# A nanobody on the helical face of a UrcA family protein

The target is a UrcA family protein from Kordiimonadales, and the sequence used here may be just one domain of it. The binding site lies on helices rich in arginine, with hydrophobic and neutral polar side chains in between.

Target sequence: MKRSTFAFALLAVSLGAVPAAAENCGEPPLTVPSIPGDGGALTTDELRDARDTVIAYSNSVDAYLACMDERMVKLSPYMTKDQYARWTEDSNALHDGRRDLQIKLNEAIRAYRRAQG

The starting binder was a nanobody of 125 residues: EVQLLESGGGLVQPGGSLRLSCAASGRDDFIDDMGWFRQAPGKGREFVATIRLSGGSTYYGDSVKGRFTISRDNSKNTAYLQMNSLRAEDTAVYYCAAIPWLDSSPDYLKEVDYWGQGTQVTVSS

The predicted pose of the binder on its target:
Amino acid sequence: MKRSTFAFALLAVSLGAVPAAAENCGEPPLTVPSIPGDGGALTTDELRDARDTVIAYSNSVDAYLACMDERMVKLSPYMTKDQYARWTEDSNALHDGRRDLQIKLNEAIRAYRRAQG
Amino acid sequence: EVQLLESGGGLVQPGGSLRLSCAASGRDDFIDDMGWFRQAPGKGREFVATIRLSGGSTYYGDSVKGRFTISRDNSKNTAYLQMNSLRAEDTAVYYCAAIPWLDSSPDYLKEVDYWGQGTQVTVSS
């Protein structure tokens, strides 16, 4: 069912002092974009824009996590417990933020449908 | 509105095969996936498989991975579930589902927007 590769172990990434991985993978997309909460008040185009925003964010999360998974194979022998914990926290936040945003979009779509009919 | 009509259920022996079809009619701009769920007697509905309507990416529940294959024919708006190596545990009513865009969810069932009426699959010796 799930398209995410959630089976991998959660890893933590430290502050901006993380070598090479931060340079090669860019900024973690921790800022979850906003979408309108009242789908019933949206036009069809506004709702499509919201959907496009969610899909783009989800793709950025996938790209970042895939890049970091590859880098963490090299970094893990050198990471402290605190660095592991921070990576785990950031990875969990990315997964949770994406999941919550997708659920919010679907709720907005349902509200839009109710307003249409 | 989207209407879903399943077909292809039936009685089959363990180890056998069946192919389910789900024909979709109507329109909804915010449906991105089609899928299959199943409900065994006395149990809740269980995720079986999904396919993304754009691009054809597929995903399977652990209990059917390697035995079932979901596919679609864009020209007919029809999804198929090829079920091989059937077991008694696969006995259930199989429901087609139309689903908005969803990358992951711990409660995938609540995200289904349209259901078919279901088709019975019975695997017995």
């Amino acid at each position: 069912m799930k398209r995410s590769t959630f089976a991998f172990a959660l890893l933590a990434v430290s502050l901006g002092a993380v070598p090479a991985a931060a340079e090669n993978c860019g900024e973690p997309p921790l800022t979850v974009p906003s979408i309108p909460g009242d789908g019933g008040a949206l036009t069809t185009d506004e709702l499509r824009d919201a959907r496009d925003t969610v899909i783009a964010y989800s793709n950025s999360v996938d790209a970042y996590l895939a890049c970091m998974d590859e880098r963490m194979v090299k970094l893990s022998p050198y990471m402290t417990k605190d660095q592991y914990a921070r990576w785990t926290e950031d990875s969990n936040a990315l997964h949770d933020g994406r999941r919550d945003l997708q659920i919010k979009l679907n709720e907005a779509i349902r509200a839009y449908r109710r307003a249409q009919g | 509105e989207v209407q879903l009509l399943e077909s292809g259920g039936g009685l089959v022996q363990p180890g056998g095969s069946l192919r389910l079809s789900c024909a979709a009619s109507g329109r909804d701009d915010f449906i991105d996936d089609m899928g299959w769920f199943r409900q065994a007697p006395g149990k809740g509905r269980e995720f079986v498989a999904t396919i993304r309507l754009s691009g054809g990416s597929t995903y399977y529940g652990d209990s059917v991975k390697g035995r079932f294959t979901i596919s679609r024919d864009n020209s007919k708006n029809t999804a198929y579930l090829q079920m091989n190596s059937l077991r008694a545990e696969d006995t259930a009513v199989y429901y087609c589902a139309a689903i908005p865009w969803l990358d992951s969810s711990p409660d995938y069932l609540k995200e289904v927007d349209y259901w078919g009426q279901g088709t019975q699959v019975t695997v017995s010796s």

Numbering runs sequentially along each chain and follows no antibody scheme. Every structure here was computed, and every verdict on binding came from a prediction about the interface, not from a measurement.

The nanobody met the target through its CDR1 and CDR3 loops. At each step, a script made one substitution in the parent, meaning the best design up to that point.

## Around the three binding loops

The first step changed D to L at position 29 in CDR1, where the aspartate formed a salt bridge with the target's R48. In summary, this was a predicted setback. No reliable pose emerged, so the new contacts were unknown, but leucine cannot pair with a positive charge, and that probably mattered.

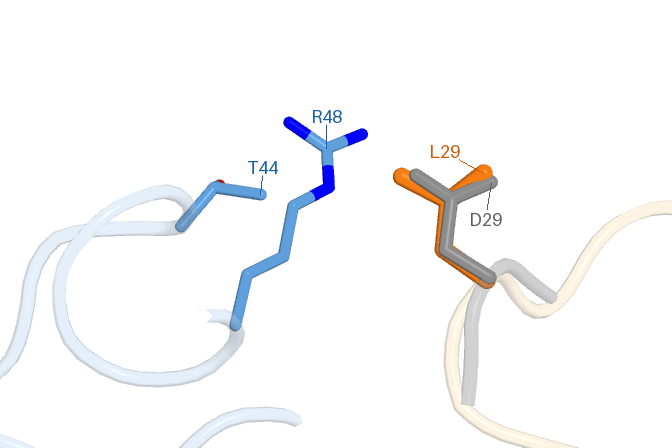
D to L at position 29 near the target's T44 and R48, with the old side chain in gray, the new one in orange and target residues in blue. These views use one predicted model apiece and draw its polar contacts as dashes; the text goes by what most predictions agree on, which may be fewer bonds.

Next came Y to K at position 114 in CDR3, whose tyrosine only grazed the target's R113. With this substitution, the complex was expected to form far less readily. The model could not place the binder with confidence. A lysine beside an arginine may have been repelled, or the loop may have needed the aromatic ring for support.

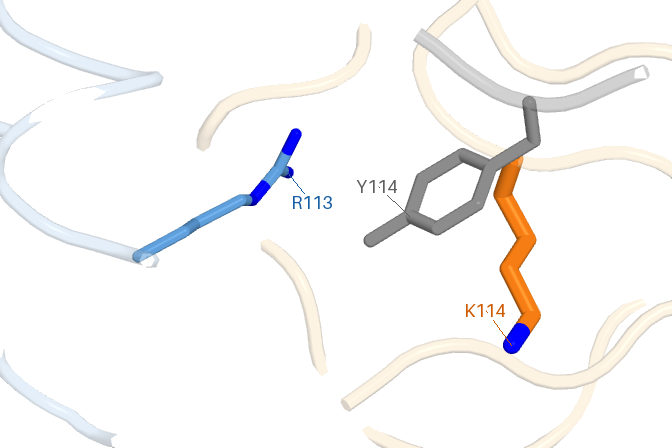
Y to K at position 114, beside the target's R113.

The third step put Y to N at position 59 in CDR2, where the tyrosine had no consistent contact with the target. Predicted affinity turned out essentially unchanged. The asparagine found no lasting partner either, which suggested that this position contributed little. The parent was kept.

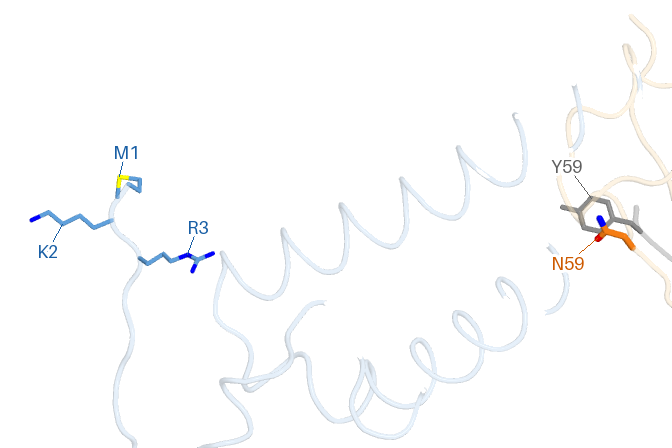
Y to N at position 59, with the target's M1, K2 and R3.

## CDR3 along the helices

The binder's E111 hydrogen-bonded to the target's N106 and held the target's R110 through a salt bridge and a backbone hydrogen bond. The substitution here was E to G at position 111, and the computed verdict was a setback. No dependable pose resulted. Glycine has no side chain, so losing the carboxylate's interactions was the likely cost.

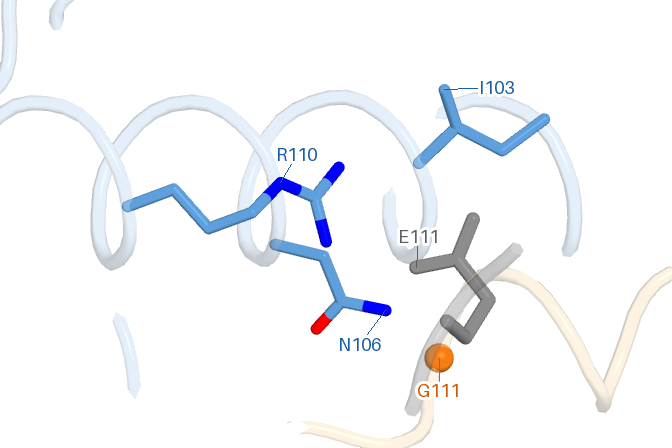
E to G at position 111, with the target's I103, N106 and R110.

The following step made Y to T at position 108, a CDR3 residue with no regular target partner. The modelled complex formed less readily. Its pose was uncertain, and with no direct contact to lose, the interface offered no explanation.

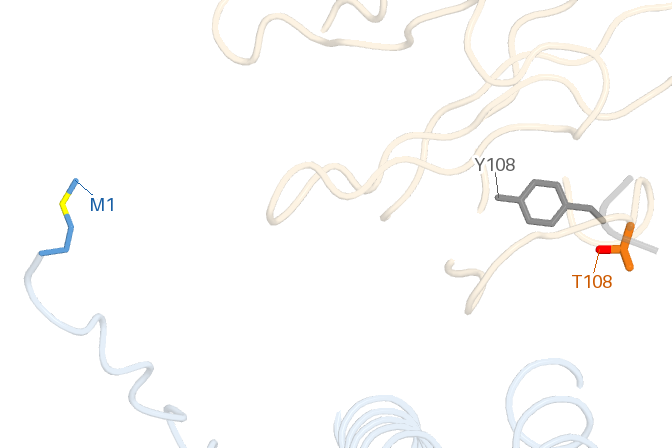
Y to T at position 108, with the target's M1.

Then came P to G at position 100, where the proline rested against the target's N106. Affinity was predicted to be lower, and the binder had no trustworthy placement. Proline restricts the backbone while glycine frees it, so the loop may have lost rigidity along with a contact surface.

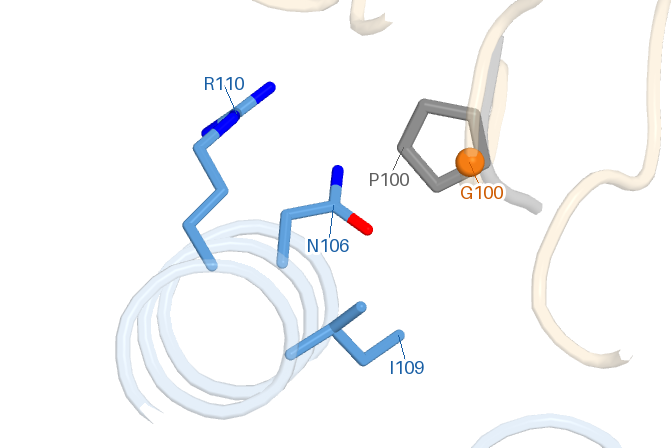
P to G at position 100, with the target's N106, I109 and R110.

Another step changed D to S at position 103. The aspartate lay against the target's R98 in a salt bridge, hydrogen-bonded to its S58 and made a backbone hydrogen bond with its Q102, while sitting near the like charge of its D62. The prediction amounted to a neutral change.

Serine kept the R98 packing and the backbone bond, but lost the salt bridge and the S58 bond. Relief from repulsion by D62 may have offset those losses. The aspartate stayed in the parent.

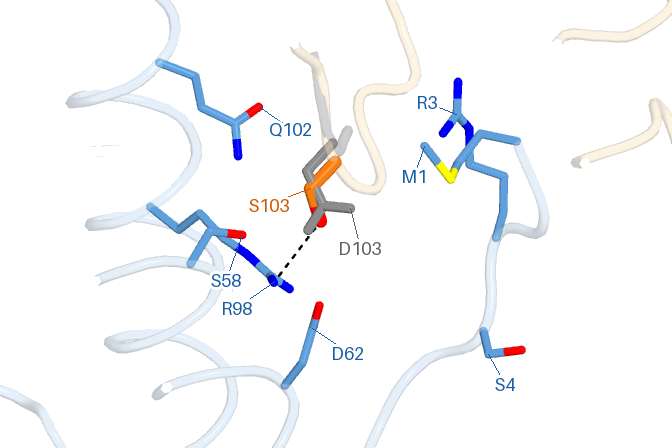
D to S at position 103, with target residues including S58, D62, R98 and Q102.

## The patches around the target's R48 and Q102

Back in CDR1 came D to E at position 29, again replacing the aspartate paired with the target's R48. This complex was predicted to form more readily, and the design became the parent.

Glutamate kept the salt bridge and added a backbone hydrogen bond with the target's R51. The binder's F30 also settled against R51, although its W101 lost touch with the target's S58. Taken with the leucine result, this suggested that the position favored an acid, with the extra methylene allowing a better fit.

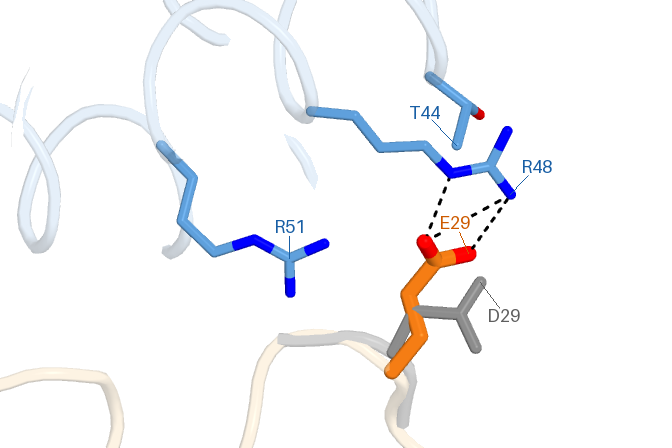
D to E at position 29, with the target's T44, R48 and R51.

In CDR3, the next substitution was P to I at position 106, where the proline had made no sustained target contact. Computed affinity turned out far higher, and this design took over as the parent.

Isoleucine nestled against the target's R99 and Q102, and the binder's W101 regained S58. Arginine and glutamine have nonpolar stems beneath their polar tips, and covering these probably helped. Removing proline may also have let the loop adjust.

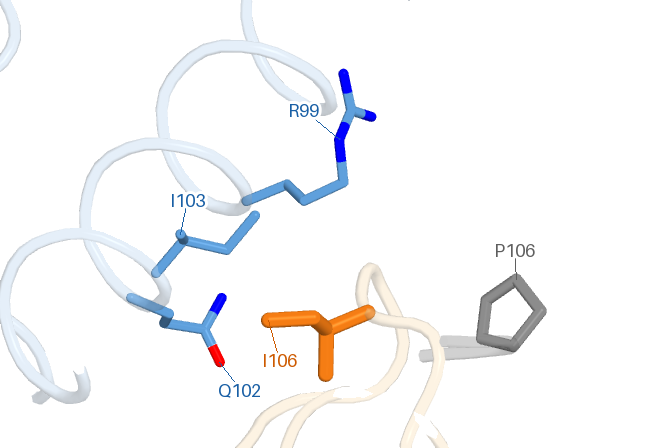
P to I at position 106, with the old binder laid onto the new pose and the target's R99, Q102 and I103 drawn.

The binder's L102 only brushed the target's Q102 and N106. It was changed next, L to F at position 102, and the predicted result was a large setback. The ring lay against the target's Q102, but the binder's D103 stopped packing there. The bulkier side chain may have crowded its neighbor.

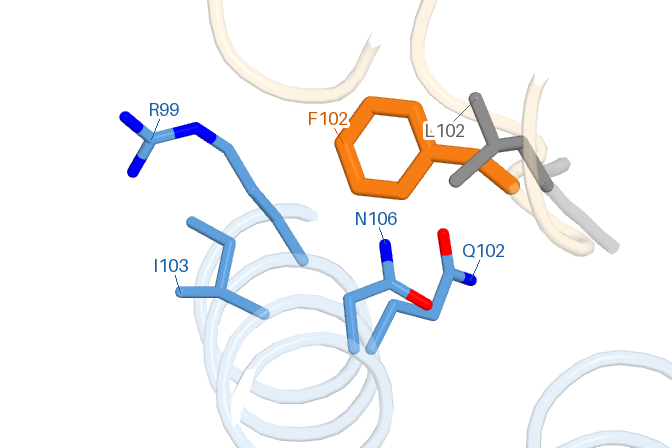
L to F at position 102, with the target's R99, Q102, I103 and N106.

## Charged and hydrophobic contacts across the face

The next step made E to L at position 111, replacing the glutamate bonded to the target's N106 and R110. The complex was expected to form far less readily.

Leucine leaned on N106 but kept none of those bonds. The binder's K110 picked up a backbone hydrogen bond with the target's R110, while the binder's D103 lost packing and a hydrogen bond at the target's Q102. As with glycine, the missing carboxylate was the likely cause, and nonpolar bulk did not appear to replace it.

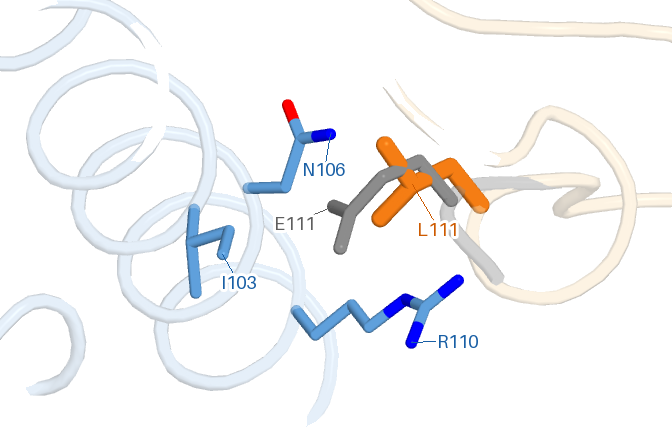
E to L at position 111, with the target's I103, N106 and R110.

In CDR1 came D to Q at position 28, whose aspartate had a salt bridge with the target's R113. Modelled affinity fell sharply.

Glutamine held no lasting contact. The binder's P100, W101 and D113 gained interactions, but its E29 lost the backbone bond with R51, its D103 lost a hydrogen bond to Q102, and its D113 no longer packed against R113. The charge at position 28 seemed to help hold the wider interface in register.

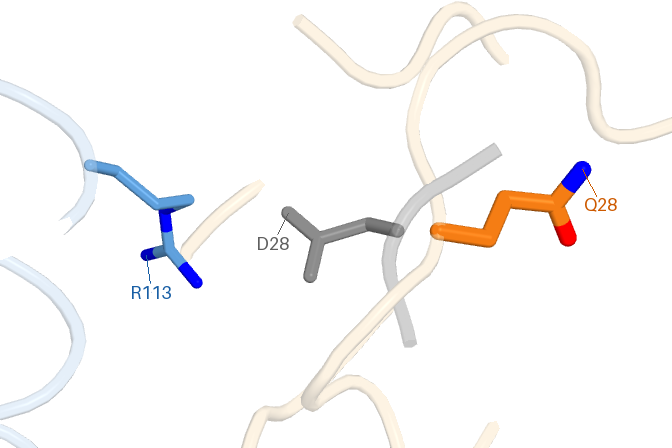
D to Q at position 28, beside the target's R113.

The binder's W101 lay across the target's I55, S58 and Q102. Changing W to I at position 101 was, by the prediction, a major setback.

The binder shifted its pose. Isoleucine touched the target's I55, Q102 and L105 and made a backbone hydrogen bond with its N106, while the binder's Y59 reached the target's D62. However, the binder's F30 left R51, and its D103 lost the S58 bond and Q102 packing. Tryptophan's broad ring probably set a seating that a smaller hydrophobe could not maintain.

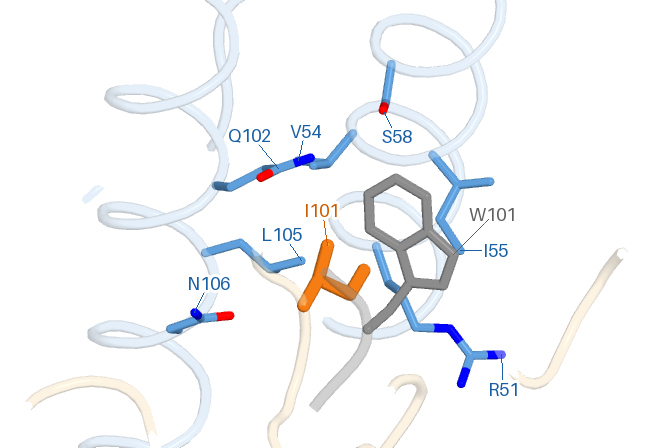
W to I at position 101, with target residues including I55, S58, Q102, L105 and N106.

Next was L to Q at position 102, where the leucine skimmed the target's Q102 and N106. The computed complex formed less readily. The new glutamine made only glancing contact with the target's Q102. Since an aromatic and a polar replacement both fared worse, leucine may have suited the loop's own shape, though its sparse contacts could not establish that.

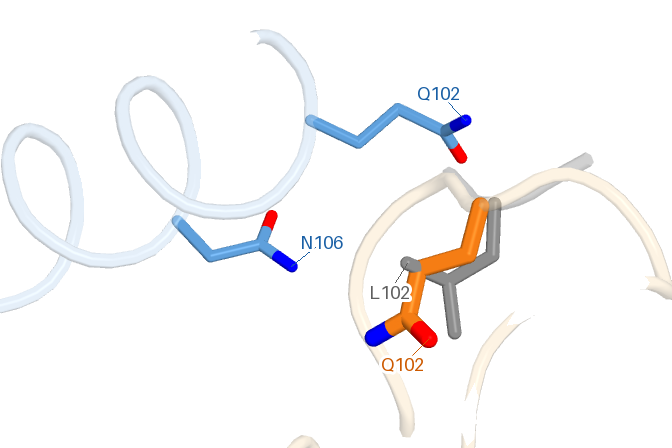
L to Q at position 102, with the target's Q102 and N106.

The binder's D113 formed salt bridges with the target's R110 and R113 and also lay against the latter. After D to E at position 113, predicted affinity was lower. Glutamate kept all these interactions, so the contacts did not explain the drop. The longer, more flexible side chain may simply have fitted less well.

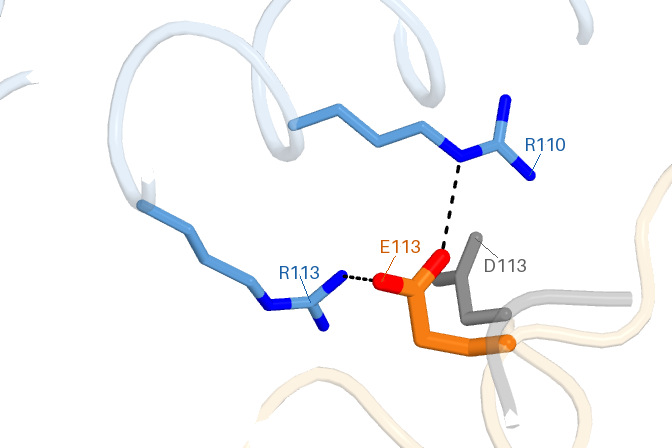
D to E at position 113, with the target's R110 and R113.

## The hydrophobic patch by CDR1 and the middle of CDR3

The ring of the binder's F30 sat among the target's L47, R48, R51 and I109. The substitution F to M at position 30 registered as a large predicted setback, with no credible pose to inspect. Methionine is hydrophobic too, but it probably could not match a flat, rigid ring between aliphatic residues and arginines.

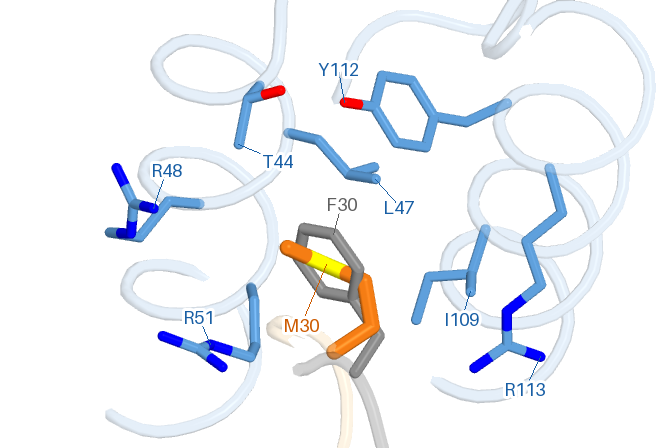
F to M at position 30, with target residues including L47, R48, R51, I109 and Y112.

Then came Y to R at position 108, where the tyrosine still had no persistent target contact. The complex was predicted to form more readily, and the design became the parent. Arginine made no persistent contact either, so the interface explained neither this gain nor the earlier loss with threonine. An indirect effect on the loop was possible.

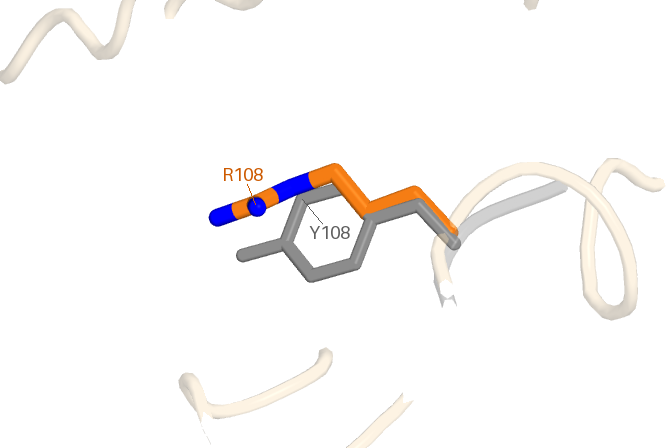
Y to R at position 108, with no target residue close enough to draw.

The binder's S104 lightly touched the target's R98. Following S to P at position 104, computed affinity turned out far lower.

Proline had no stable target contact. The binder's S105 lost its R98 packing and its hydrogen bond to the target's Q102, while the binder's D103 stopped packing against S58 and came near the like-charged D62. Proline's constrained backbone probably bent this stretch out of position.

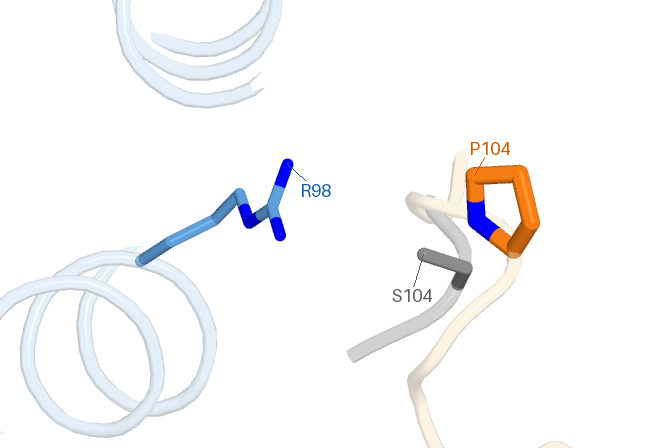
S to P at position 104, beside the target's R98.

## The whole interface

The best design carried three substitutions: D to E at position 29, P to I at position 106 and Y to R at position 108. It was predicted to bind far better than the starting nanobody, and its interface was modelled with confidence.

Final sequence: EVQLLESGGGLVQPGGSLRLSCAASGRDEFIDDMGWFRQAPGKGREFVATIRLSGGSTYYGDSVKGRFTISRDNSKNTAYLQMNSLRAEDTAVYYCAAIPWLDSSIDRLKEVDYWGQGTQVTVSS

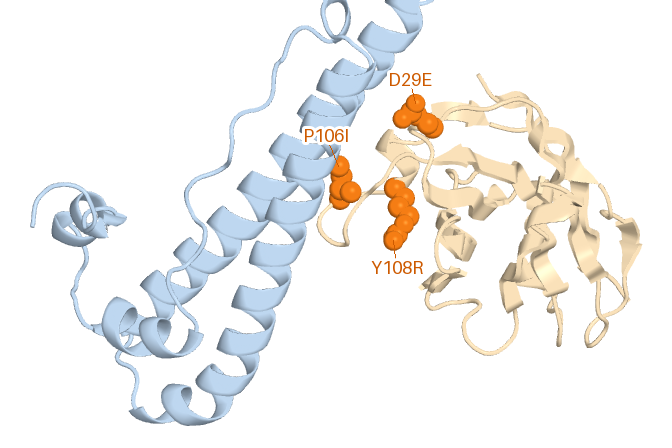
The whole final complex, with the target in pale blue, the binder in pale orange and the side chains that differ from the start as orange spheres.

## What this target wants

The predictions favored acids facing the target's arginines: the binder's D28 at R113, E29 at R48, E111 at R110, and D113 at both R110 and R113. Length mattered too, with glutamate preferred at 29 and aspartate at 113. The binder's D32 paired with R51 but was never varied, and the acid at 103 could give way to serine in the starting design.

Between the charges, the models favored aromatic rings at binder positions 30 and 101, and isoleucine at 106 against the target's R99, Q102 and I103. They also preferred the binder's P100, L102, S104 and Y114 to the replacements tried, and arginine at 108 for reasons that remained unclear.

The changes to avoid, on these predictions, were neutralizing the acids at 28, 29 or 111, trading the aromatic rings for non-aromatic side chains, placing lysine beside the target's R113, and disturbing CDR3 with glycine at 100 or proline at 104.